The target was a bacterial DUF695 domain-containing protein.

Target sequence: MFLEQAVIVYLRLNDGQFGTLREHEPVRALEERLEQAVGSASVGEFDGDLFGEGECVLYMYGPDAERLFAVIEPILKSSHVAAGGYAIKRFGEAADPSAKEIRVTW

Starting minibinder sequence: EEEEEFVLDRSAFRTDEEEGFFFRVRFRDPDDGEPTWKPFLFRGGPRELEEELEKIAEEQLEEIDVEELLKEFEEFLNQ

Computed backbone of the complex, before any changes:
């Protein structure tokens, strides 16, 4: 049994709520790049998003959160919509209360 | 009255390009006592939704009726 790790990315939205579809277009473009990079490097999978409270949260999972973040970091750095965001590297499953979490920026 | 109350105001949608699950969670602000609504749009599987609801509740020190939301989400997936 392996332990699933995660990198959860928090993006700041310019429109105070996630109210319009226009703001979703740059986020979708970023998601597509992340999904392709994560899959091509075989470090995990992109598995969803959550919009609310002026944030967009992106969920990526894999066996090694360090390798997962190393693959996506250059993409986040080059993406305008990711400016000012941060990520949580989680070294364990979400249901594990002892899983270590480390906040990172770019 | 005195209890924390999570009222899940949710809907599901499906378009040519997107599927997702809208929900709203009502949070009571301890400082002013007035509840606030925080809308969310979620796209992912039921496990991911359950885990994120637990994280939201933990960060806000609230309980969320995860079973009810997951039932509606799964009904949406089965349409």
């Amino acid at each position: 049994m392996f332990l699933e790790q995660a990198v959860i990315v928090y993006l700041r939205l310019n429109d105070g709520q996630f109210g319009t579809l226009r703001e979703h277009e740059p986020v979708r473009a970023l998601e597509e790049r992340l999904e392709q990079a994560v899959g091509s490097a075989s470090v995990g999978e992109f598995d969803g998003d959550l919009f609310g409270e002026g944030e967009c949260v992106l969920y990526m999972y894999g066996p090694d959160a360090e390798r997962l973040f190393a693959v996506i970091e250059p993409i986040l750095k080059s993406s305008h919509v990711a400016a000012g965001g941060y990520a949580i590297k989680r070294f364990g499953e979400a249901a594990d209360p002892s899983a270590k979490e480390i906040r990172v920026t770019w | 009255e005195e209890e924390e109350e999570f009222v899940l105001d949710r809907s599901a949608f499906r378009t040519d390009e997107e599927e997702g699950f809208f929900f709203r969670v009502r949070f009571r602000d301890p400082d002013d006592g007035e509840p606030t609504w925080k809308p969310f749009l979620f796209r992912g599987g039921p496990r991911e939704l359950e885990e994120e609801l637990e994280k939201i509740a933990e960060e806000q020190l609230e309980e969320i009726d995860v079973e009810e939301l997951l039932k509606e989400f799964e009904e949406f997936l089965n349409q």

Every structure and binding effect described here was predicted by computation, and none was measured.

## Mutant 1: T15Q and R43T

The T15Q/R43T mutant's predicted affinity for the target decreased relative to the starting design. The changes lengthened a polar side chain in the binder's first strand and removed a positive charge from its third. Neither the starting design nor the mutant could be placed reliably on the target, so contacts could not explain the difference.

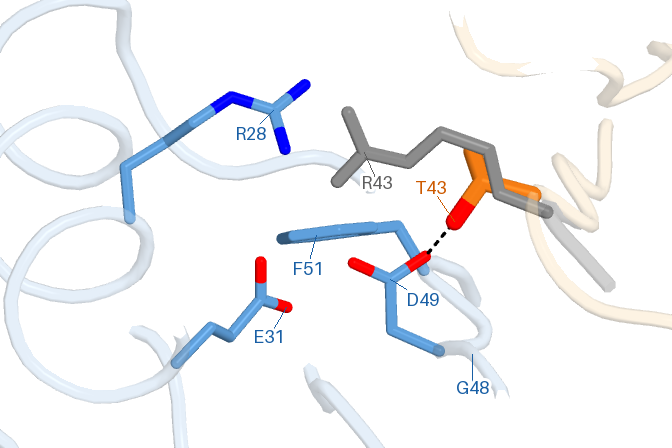
R43T near target Arg28, Glu31, Gly48, Asp49 and Phe51, with the old side chain in gray, the new one in orange and target residues in blue. Here and below, any dashes link polar atoms that lie close in one sampled model; some don't hold up in repeat predictions, and the text doesn't count them.

## Mutant 2: F40I and R43M

With F40I and R43M, the predicted binding outlook was negative. Both changes put aliphatic side chains on the binder's third strand, one replacing an aromatic ring and the other a charge. The docking remained uncertain, and the starting design was kept.

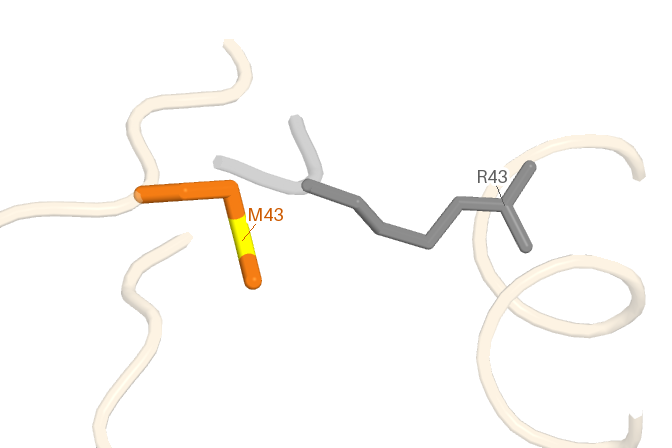
R43M, with the old binder overlaid on the new pose and no target residue near enough to draw.

## Mutant 3: F23Y

F23Y was modeled next, and it appeared to impair binding. It added a hydroxyl to a ring on the binder's second strand, but without a dependable pose there was no telling what that group faced.

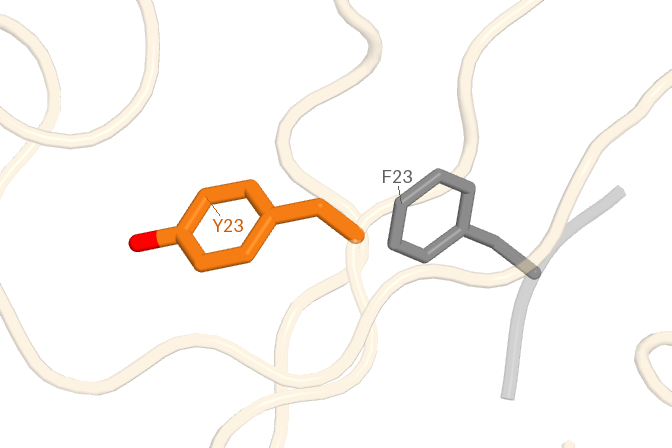
F23Y, with the old binder laid onto the new pose and no target residue close enough to be drawn.

## Mutant 4: R47P

In the presence of R47P, predicted binding was diminished. Proline removed a positive charge and restricted the backbone near the start of the binder's first helix. The complex was still too uncertain to show whether either mattered.

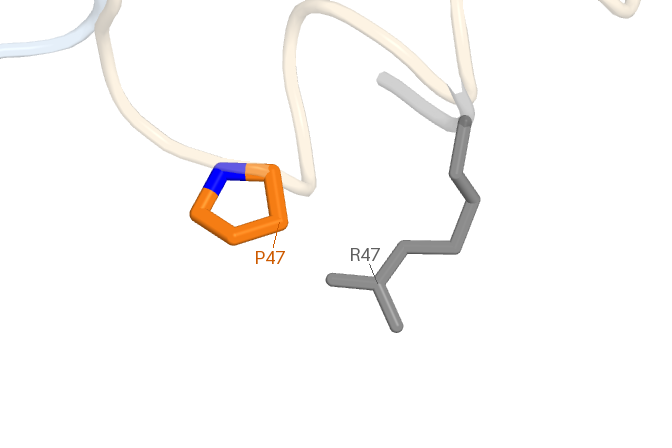
R47P, with the old binder superposed on the new pose and no target residue within drawing range.

## Mutant 5: E17D

The computed verdict on E17D was an impaired binder. The change shortened an acidic side chain in a binder loop while keeping its charge. No trustworthy contacts were available to account for the result.

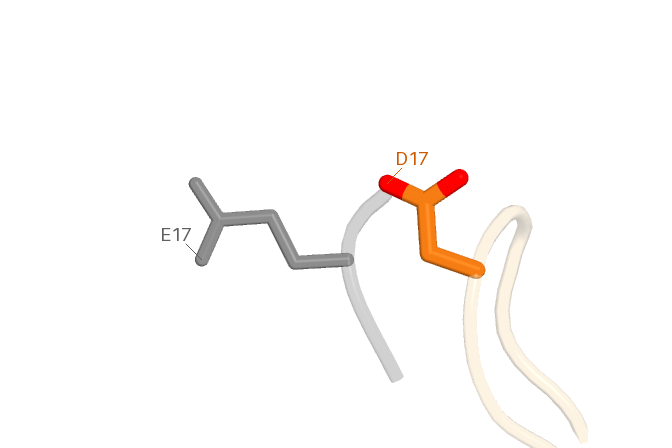
E17D, with no target residue close enough to show.

## Mutant 6: E48K and E51M

With E48K and E51M, the complex was predicted to form less readily. The binder's first helix lost two acidic residues and gained a lysine and a methionine. This did not settle the binder onto the target, and the starting design remained the best design so far.

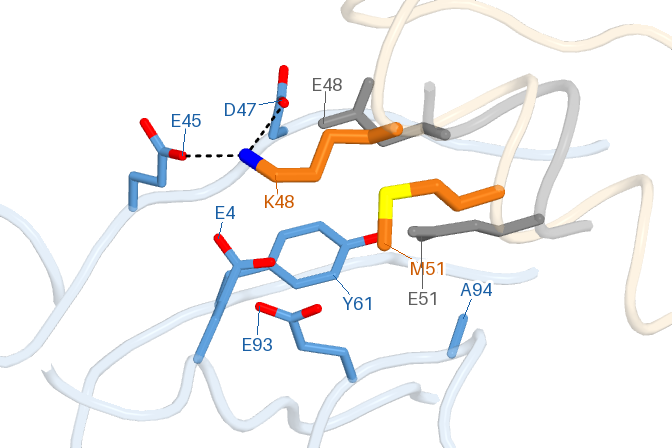
E48K and E51M, shown with target Glu4, Glu45, Asp47, Tyr61, Glu93 and Ala94.

## Mutant 7: R43V

The R43V mutant's computed affinity decreased. Valine generally suits a β-strand, but placing it in the binder's third strand yielded no well-defined complex, and the decline had no visible structural cause.

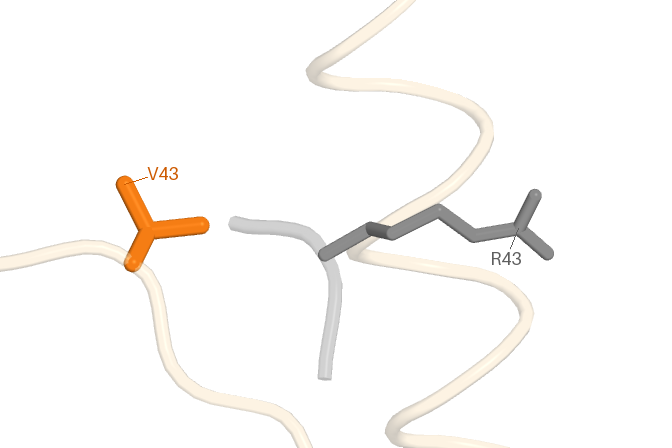
R43V, with the old binder laid over the new pose and no target residue near enough to appear.

## Mutant 8: T15Q, G45S and E48A

For T15Q, G45S and E48A together, the predicted binding outlook was positive, and the binder now had a credible position on the target. Binder Ser45, in the loop between the third strand and first helix, hydrogen-bonded to target Asp47, with its backbone also taking part. Ala48 in the helix rested against target Tyr59 and Tyr61. Gln15 in the first strand made no consistent contact.

A plausible reading was that serine supplied a partner for target Asp47, while alanine removed a nearby negative charge and let the helix approach the tyrosines. No mutant separated these effects. All three changes were carried forward.

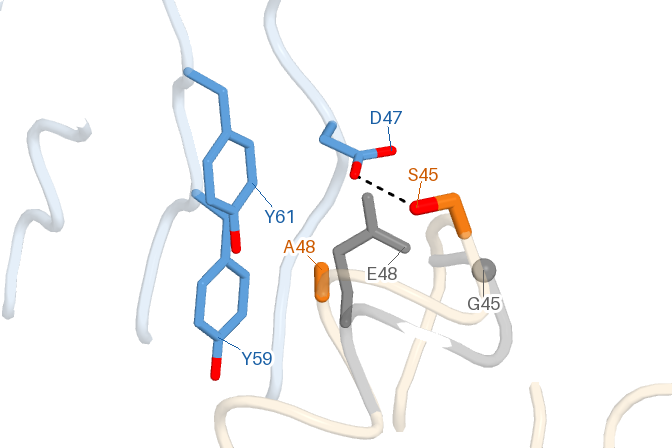
E48A and G45S beside target Asp47, Tyr59 and Tyr61.

## Mutant 9: F23A and K38R

When F23A and K38R were modeled, they appeared to impair binding compared with the best design so far. On the binder's second strand, Phe23 had lain against target Leu50, a contact that alanine did not maintain. On the third, Arg38 preserved the salt bridge that lysine had made with target Glu53.

Binder Glu18 also lost its salt bridge to target Arg28, and binder Pro39 and Phe40 lost contact with target Gln17 and Gly52, respectively. Reduced hydrophobic cover over Leu50 seemed the likelier cause, though F23A was not tested alone.

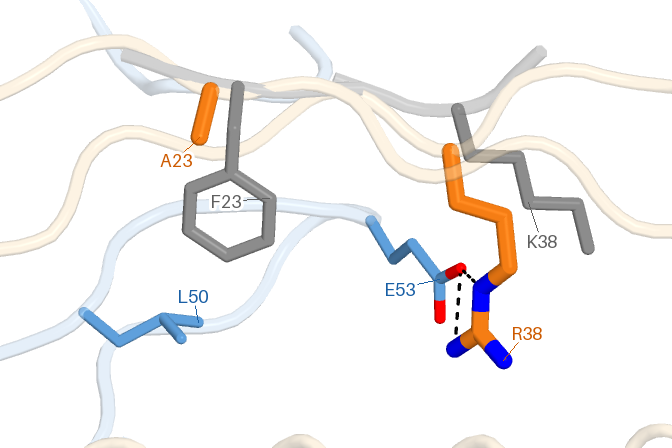
K38R and F23A with target Leu50 and Glu53.

## Mutant 10: E18R, L41R and E52D

In the presence of E18R, L41R and E52D, predicted binding was greatly diminished, and the binder no longer had a reliable placement. Its Glu18, on the second strand, had formed a salt bridge with target Arg28. Leu41, on the third, had touched target Phe18 and made a backbone hydrogen bond with Phe51. Glu52, in the helix, had contacted target Leu50 and hydrogen-bonded to Tyr59.

The changes could have set like charges against each other, put a charge into a hydrophobic contact and shortened the reach to Tyr59. Their separate costs were unknown.

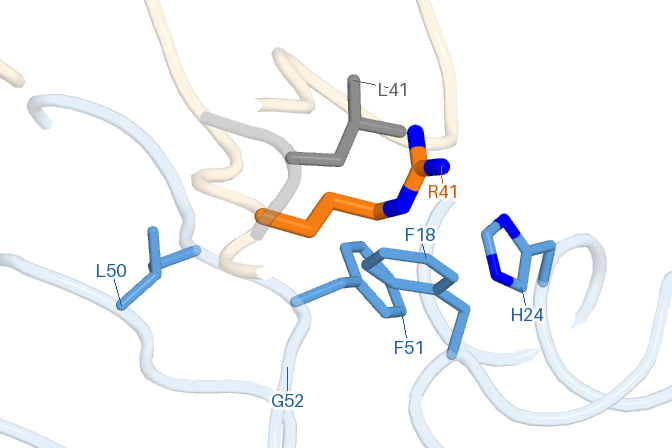
L41R, with the mutant overlaid on the earlier design's pose, near target Phe18, His24, Leu50, Phe51 and Gly52.

## Mutant 11: R14I, L41I and A48S

The computed verdict on R14I, L41I and A48S was a roughly equivalent binder. Position 14, in the binder's first strand, had no persistent target contact with either residue. Ile41 kept leucine's contact with target Phe18 and the backbone bond to Phe51. Ser48 stayed against target Tyr59 and Tyr61 and added a hydrogen bond to Asp47, while binder Glu18 lost its salt bridge to target Arg28.

Positions 41 and 48 thus seemed to tolerate residues of similar size. The changes were not carried forward.

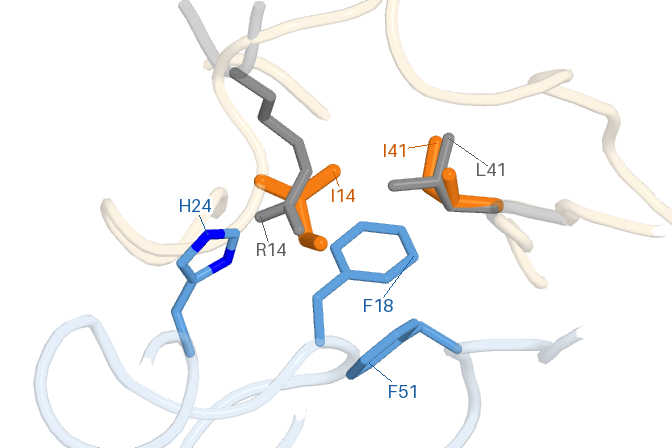
L41I and R14I, with target Phe18, His24 and Phe51.

## Mutant 12: S45N and R47W

With S45N and R47W, the complex was predicted to form about as readily as before. Binder Asn45 still hydrogen-bonded to target Asp47, now including a backbone-to-backbone bond. Binder Arg47 had touched target Tyr61 and formed salt bridges with Glu4, Glu45 and Asp47, whereas tryptophan lay against Asp47 and hydrogen-bonded to it.

Binder Ala48 also gained contact with Asp47, and Phe42 lost contact with target Tyr59. The new interactions may have offset the lost salt bridges, so arginine did not look indispensable. Neither change was kept.

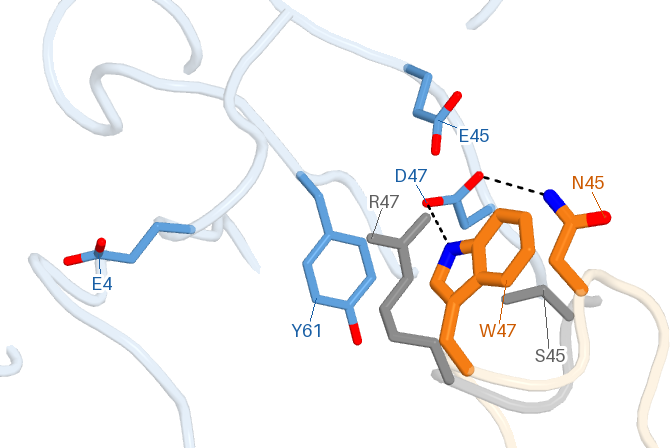
R47W and S45N among target Glu4, Glu45, Asp47 and Tyr61.

## Mutant 13: L41I and E52A

The L41I/E52A mutant's predicted affinity increased. Binder Ile41 again reproduced leucine's interactions with target Phe18 and Phe51. Ala52 gave up glutamate's hydrogen bond to target Tyr59 and its contact with Leu50, but still sat against the Tyr59 ring.

Binder Glu51 gained contacts with target Ile8 and Tyr59, and Ser45 formed a backbone-to-backbone bond with target Asp47. In exchange, binder Glu18, Phe22 and Phe42 lost their interactions with target Arg28, Phe18 and Tyr59, respectively. The smaller residue at 52 may have let the helix seat better, although it was never tested without L41I. Both changes were carried forward.

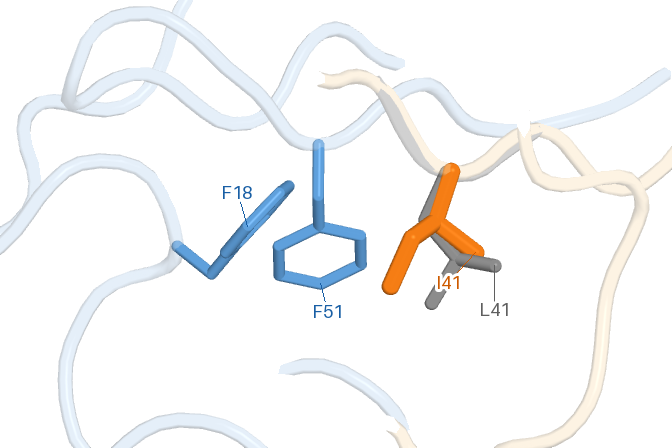
L41I next to target Phe18 and Phe51.

## Mutant 14: E17G

For E17G, the predicted binding outlook was positive. Neither glutamate nor glycine held a lasting target contact from this binder loop, but neighboring Glu18 regained its salt bridge with target Arg28. The effect was probably indirect: glycine may have freed the loop or reduced its crowding of negative charge, which the aspartate in mutant 5 had retained. This became the best design so far.

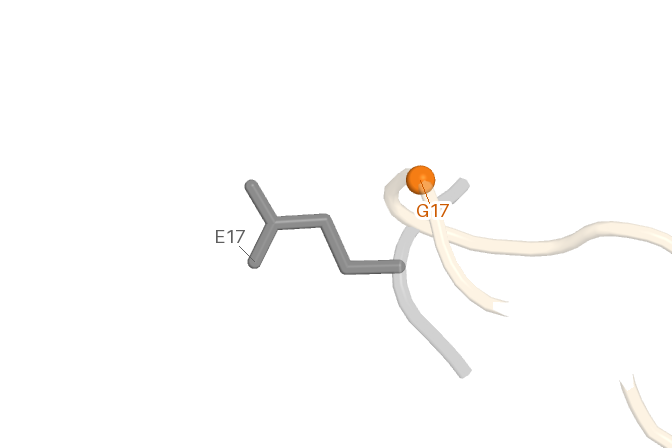
E17G, with the old binder overlaid on the new pose and no target residue close enough to draw.

## Mutant 15: R47Q and E51L

In the model, R47Q and E51L appeared to impair binding. Both lay in the binder's first helix. Gln47 only grazed target Tyr61 and Ala94, abandoning arginine's salt bridges to Glu4, Glu45 and Asp47. Glu51 had lain across target Ile8, Tyr59 and Tyr61, with a hydrogen bond to Tyr61 and a salt bridge to Arg90. Leucine merely touched Arg90 and Ala94.

Binder Ala48 shifted its contacts from target Asp47 toward Tyr61, and Ser45 exchanged its backbone-to-backbone bond for another hydrogen bond to Asp47. Losing charge pairing at both positions, with little in return, plausibly explained the decline.

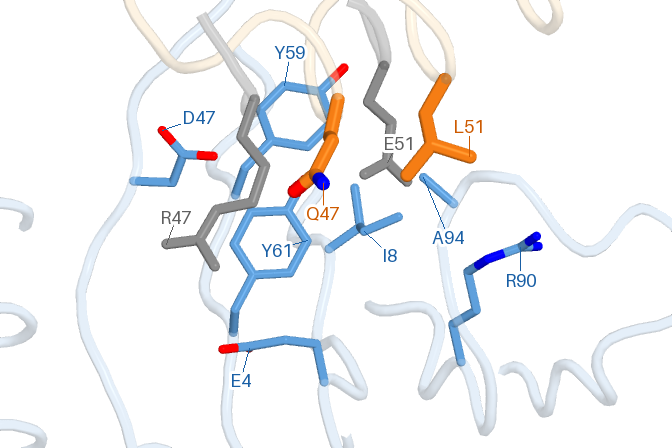
E51L and R47Q with target Glu4, Ile8, Asp47, Tyr59, Tyr61, Arg90 and Ala94.

## Mutant 16: K38G and R43Y

In the presence of K38G and R43Y, predicted binding was sharply diminished. Binder Gly38 lost lysine's salt bridge to target Glu53 and only brushed that residue and Gln17. Tyr43 kept the backbone hydrogen bond to target Asp49 and removed a positive charge that had sat close to target Arg28.

The lost salt bridge and glycine's tendency to loosen a strand were reasonable suspects, but a cost from the bulky tyrosine could not be excluded.

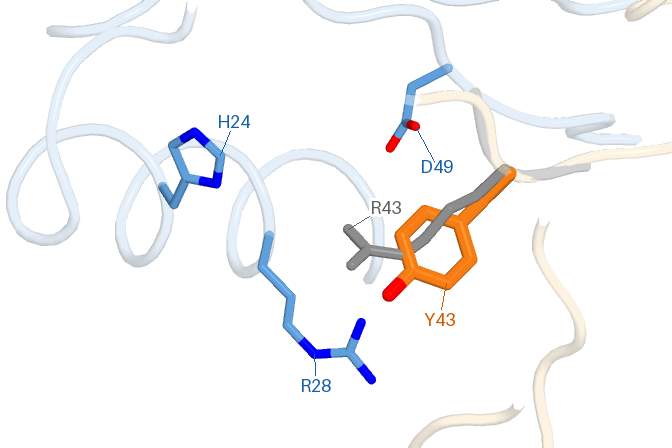
R43Y near target His24, Arg28 and Asp49.

## Mutant 17: R43T and K55R

The computed verdict on R43T and K55R was an improved binder. Thr43 preserved the backbone bond to target Asp49 and removed the like-charge encounter with Arg28. In the binder's helix, Lys55 had scarcely reached target Tyr10. Arginine instead lay against Ile8 and formed a salt bridge with Glu101, despite being close to target Arg90. Binder Phe42 also recovered its contact with target Tyr59.

Either change could have contributed. R43T had accompanied a predicted decline in mutant 1, so any benefit from it may have required an established interface. Both changes were carried forward.

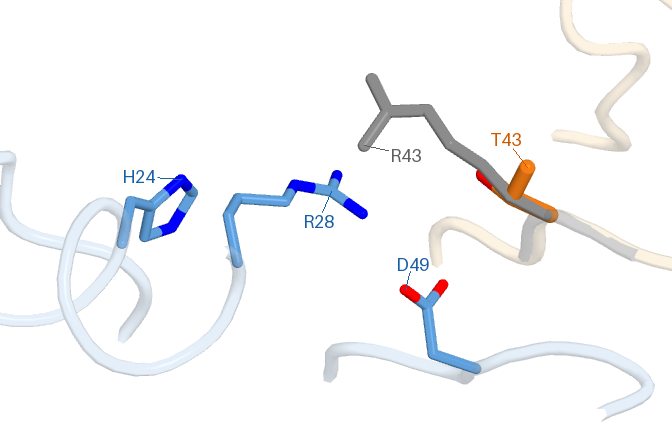
R43T alongside target His24, Arg28 and Asp49.

## Mutant 18: K38R, P39G and E51D

With K38R, P39G and E51D, the complex was predicted to form far less readily. Binder Arg38 touched target Glu53 but, unlike in mutant 9, made no salt bridge. Gly39, like proline before it, had only slight contact with the target. Asp51 retained the bonds to target Tyr61 and Arg90, but traded contact with Ile8 for Ala94.

Binder Phe42, Arg47 and Ala48 also lost contacts with target Tyr59, Glu4 and Asp47, respectively. A more flexible strand and a shorter helix side chain may together have loosened the fit. The changes were discarded.

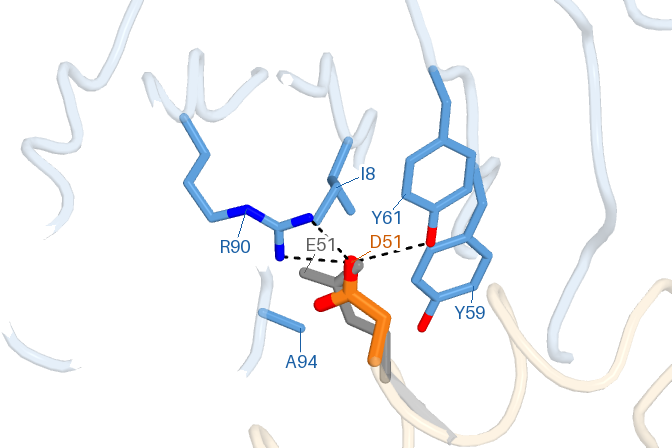
E51D with target Ile8, Tyr59, Tyr61, Arg90 and Ala94.

## The resulting design

Mutant 17 was the best overall, with a confidently modeled interface and far better predicted binding than the starting design. It carried T15Q, E17G, L41I, R43T, G45S, E48A, E52A and K55R.

Final sequence: EEEEEFVLDRSAFRQDGEEGFFFRVRFRDPDDGEPTWKPFIFTGSPRALEEALERIAEEQLEEIDVEELLKEFEEFLNQ

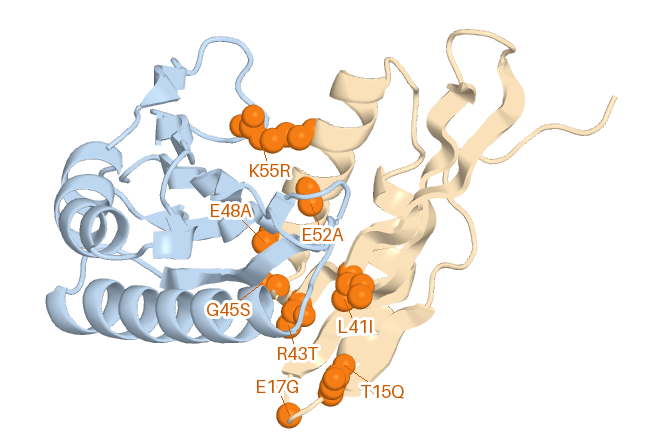
The final complex, with the target in pale blue, the binder in pale orange and side chains that differ from the start as orange spheres.

## What the predictions favored

The predictions favored a binder strand paired with the target's strand at Asp49 and Phe51, through the backbones of binder positions 43 and 41. Position 41 suited isoleucine or leucine against target Phe18, and position 43 suited an uncharged threonine near Arg28. Binder Phe23, Phe40 and Phe42 covered target Leu50, while Phe27 and Lys38 met Glu53. In the following loop, serine or asparagine at 45 supplied hydrogen bonds to target Asp47.

On the helix, the models favored small residues at 48 and 52 against target Tyr59, with long charged side chains around them. Binder Arg47 faced the acidic patch of Glu4, Glu45 and Asp47, Glu51 reached Tyr61 and Arg90, and Arg55 reached Ile8 and Glu101. Away from direct contact, glycine was favored at loop position 17.

The predictions argued against glycine at 38 or 39, alanine at 23, arginine at 18 or 41, and removing the charges at 47 and 51 together. These warnings all came from combined changes, so they were less certain for any single position.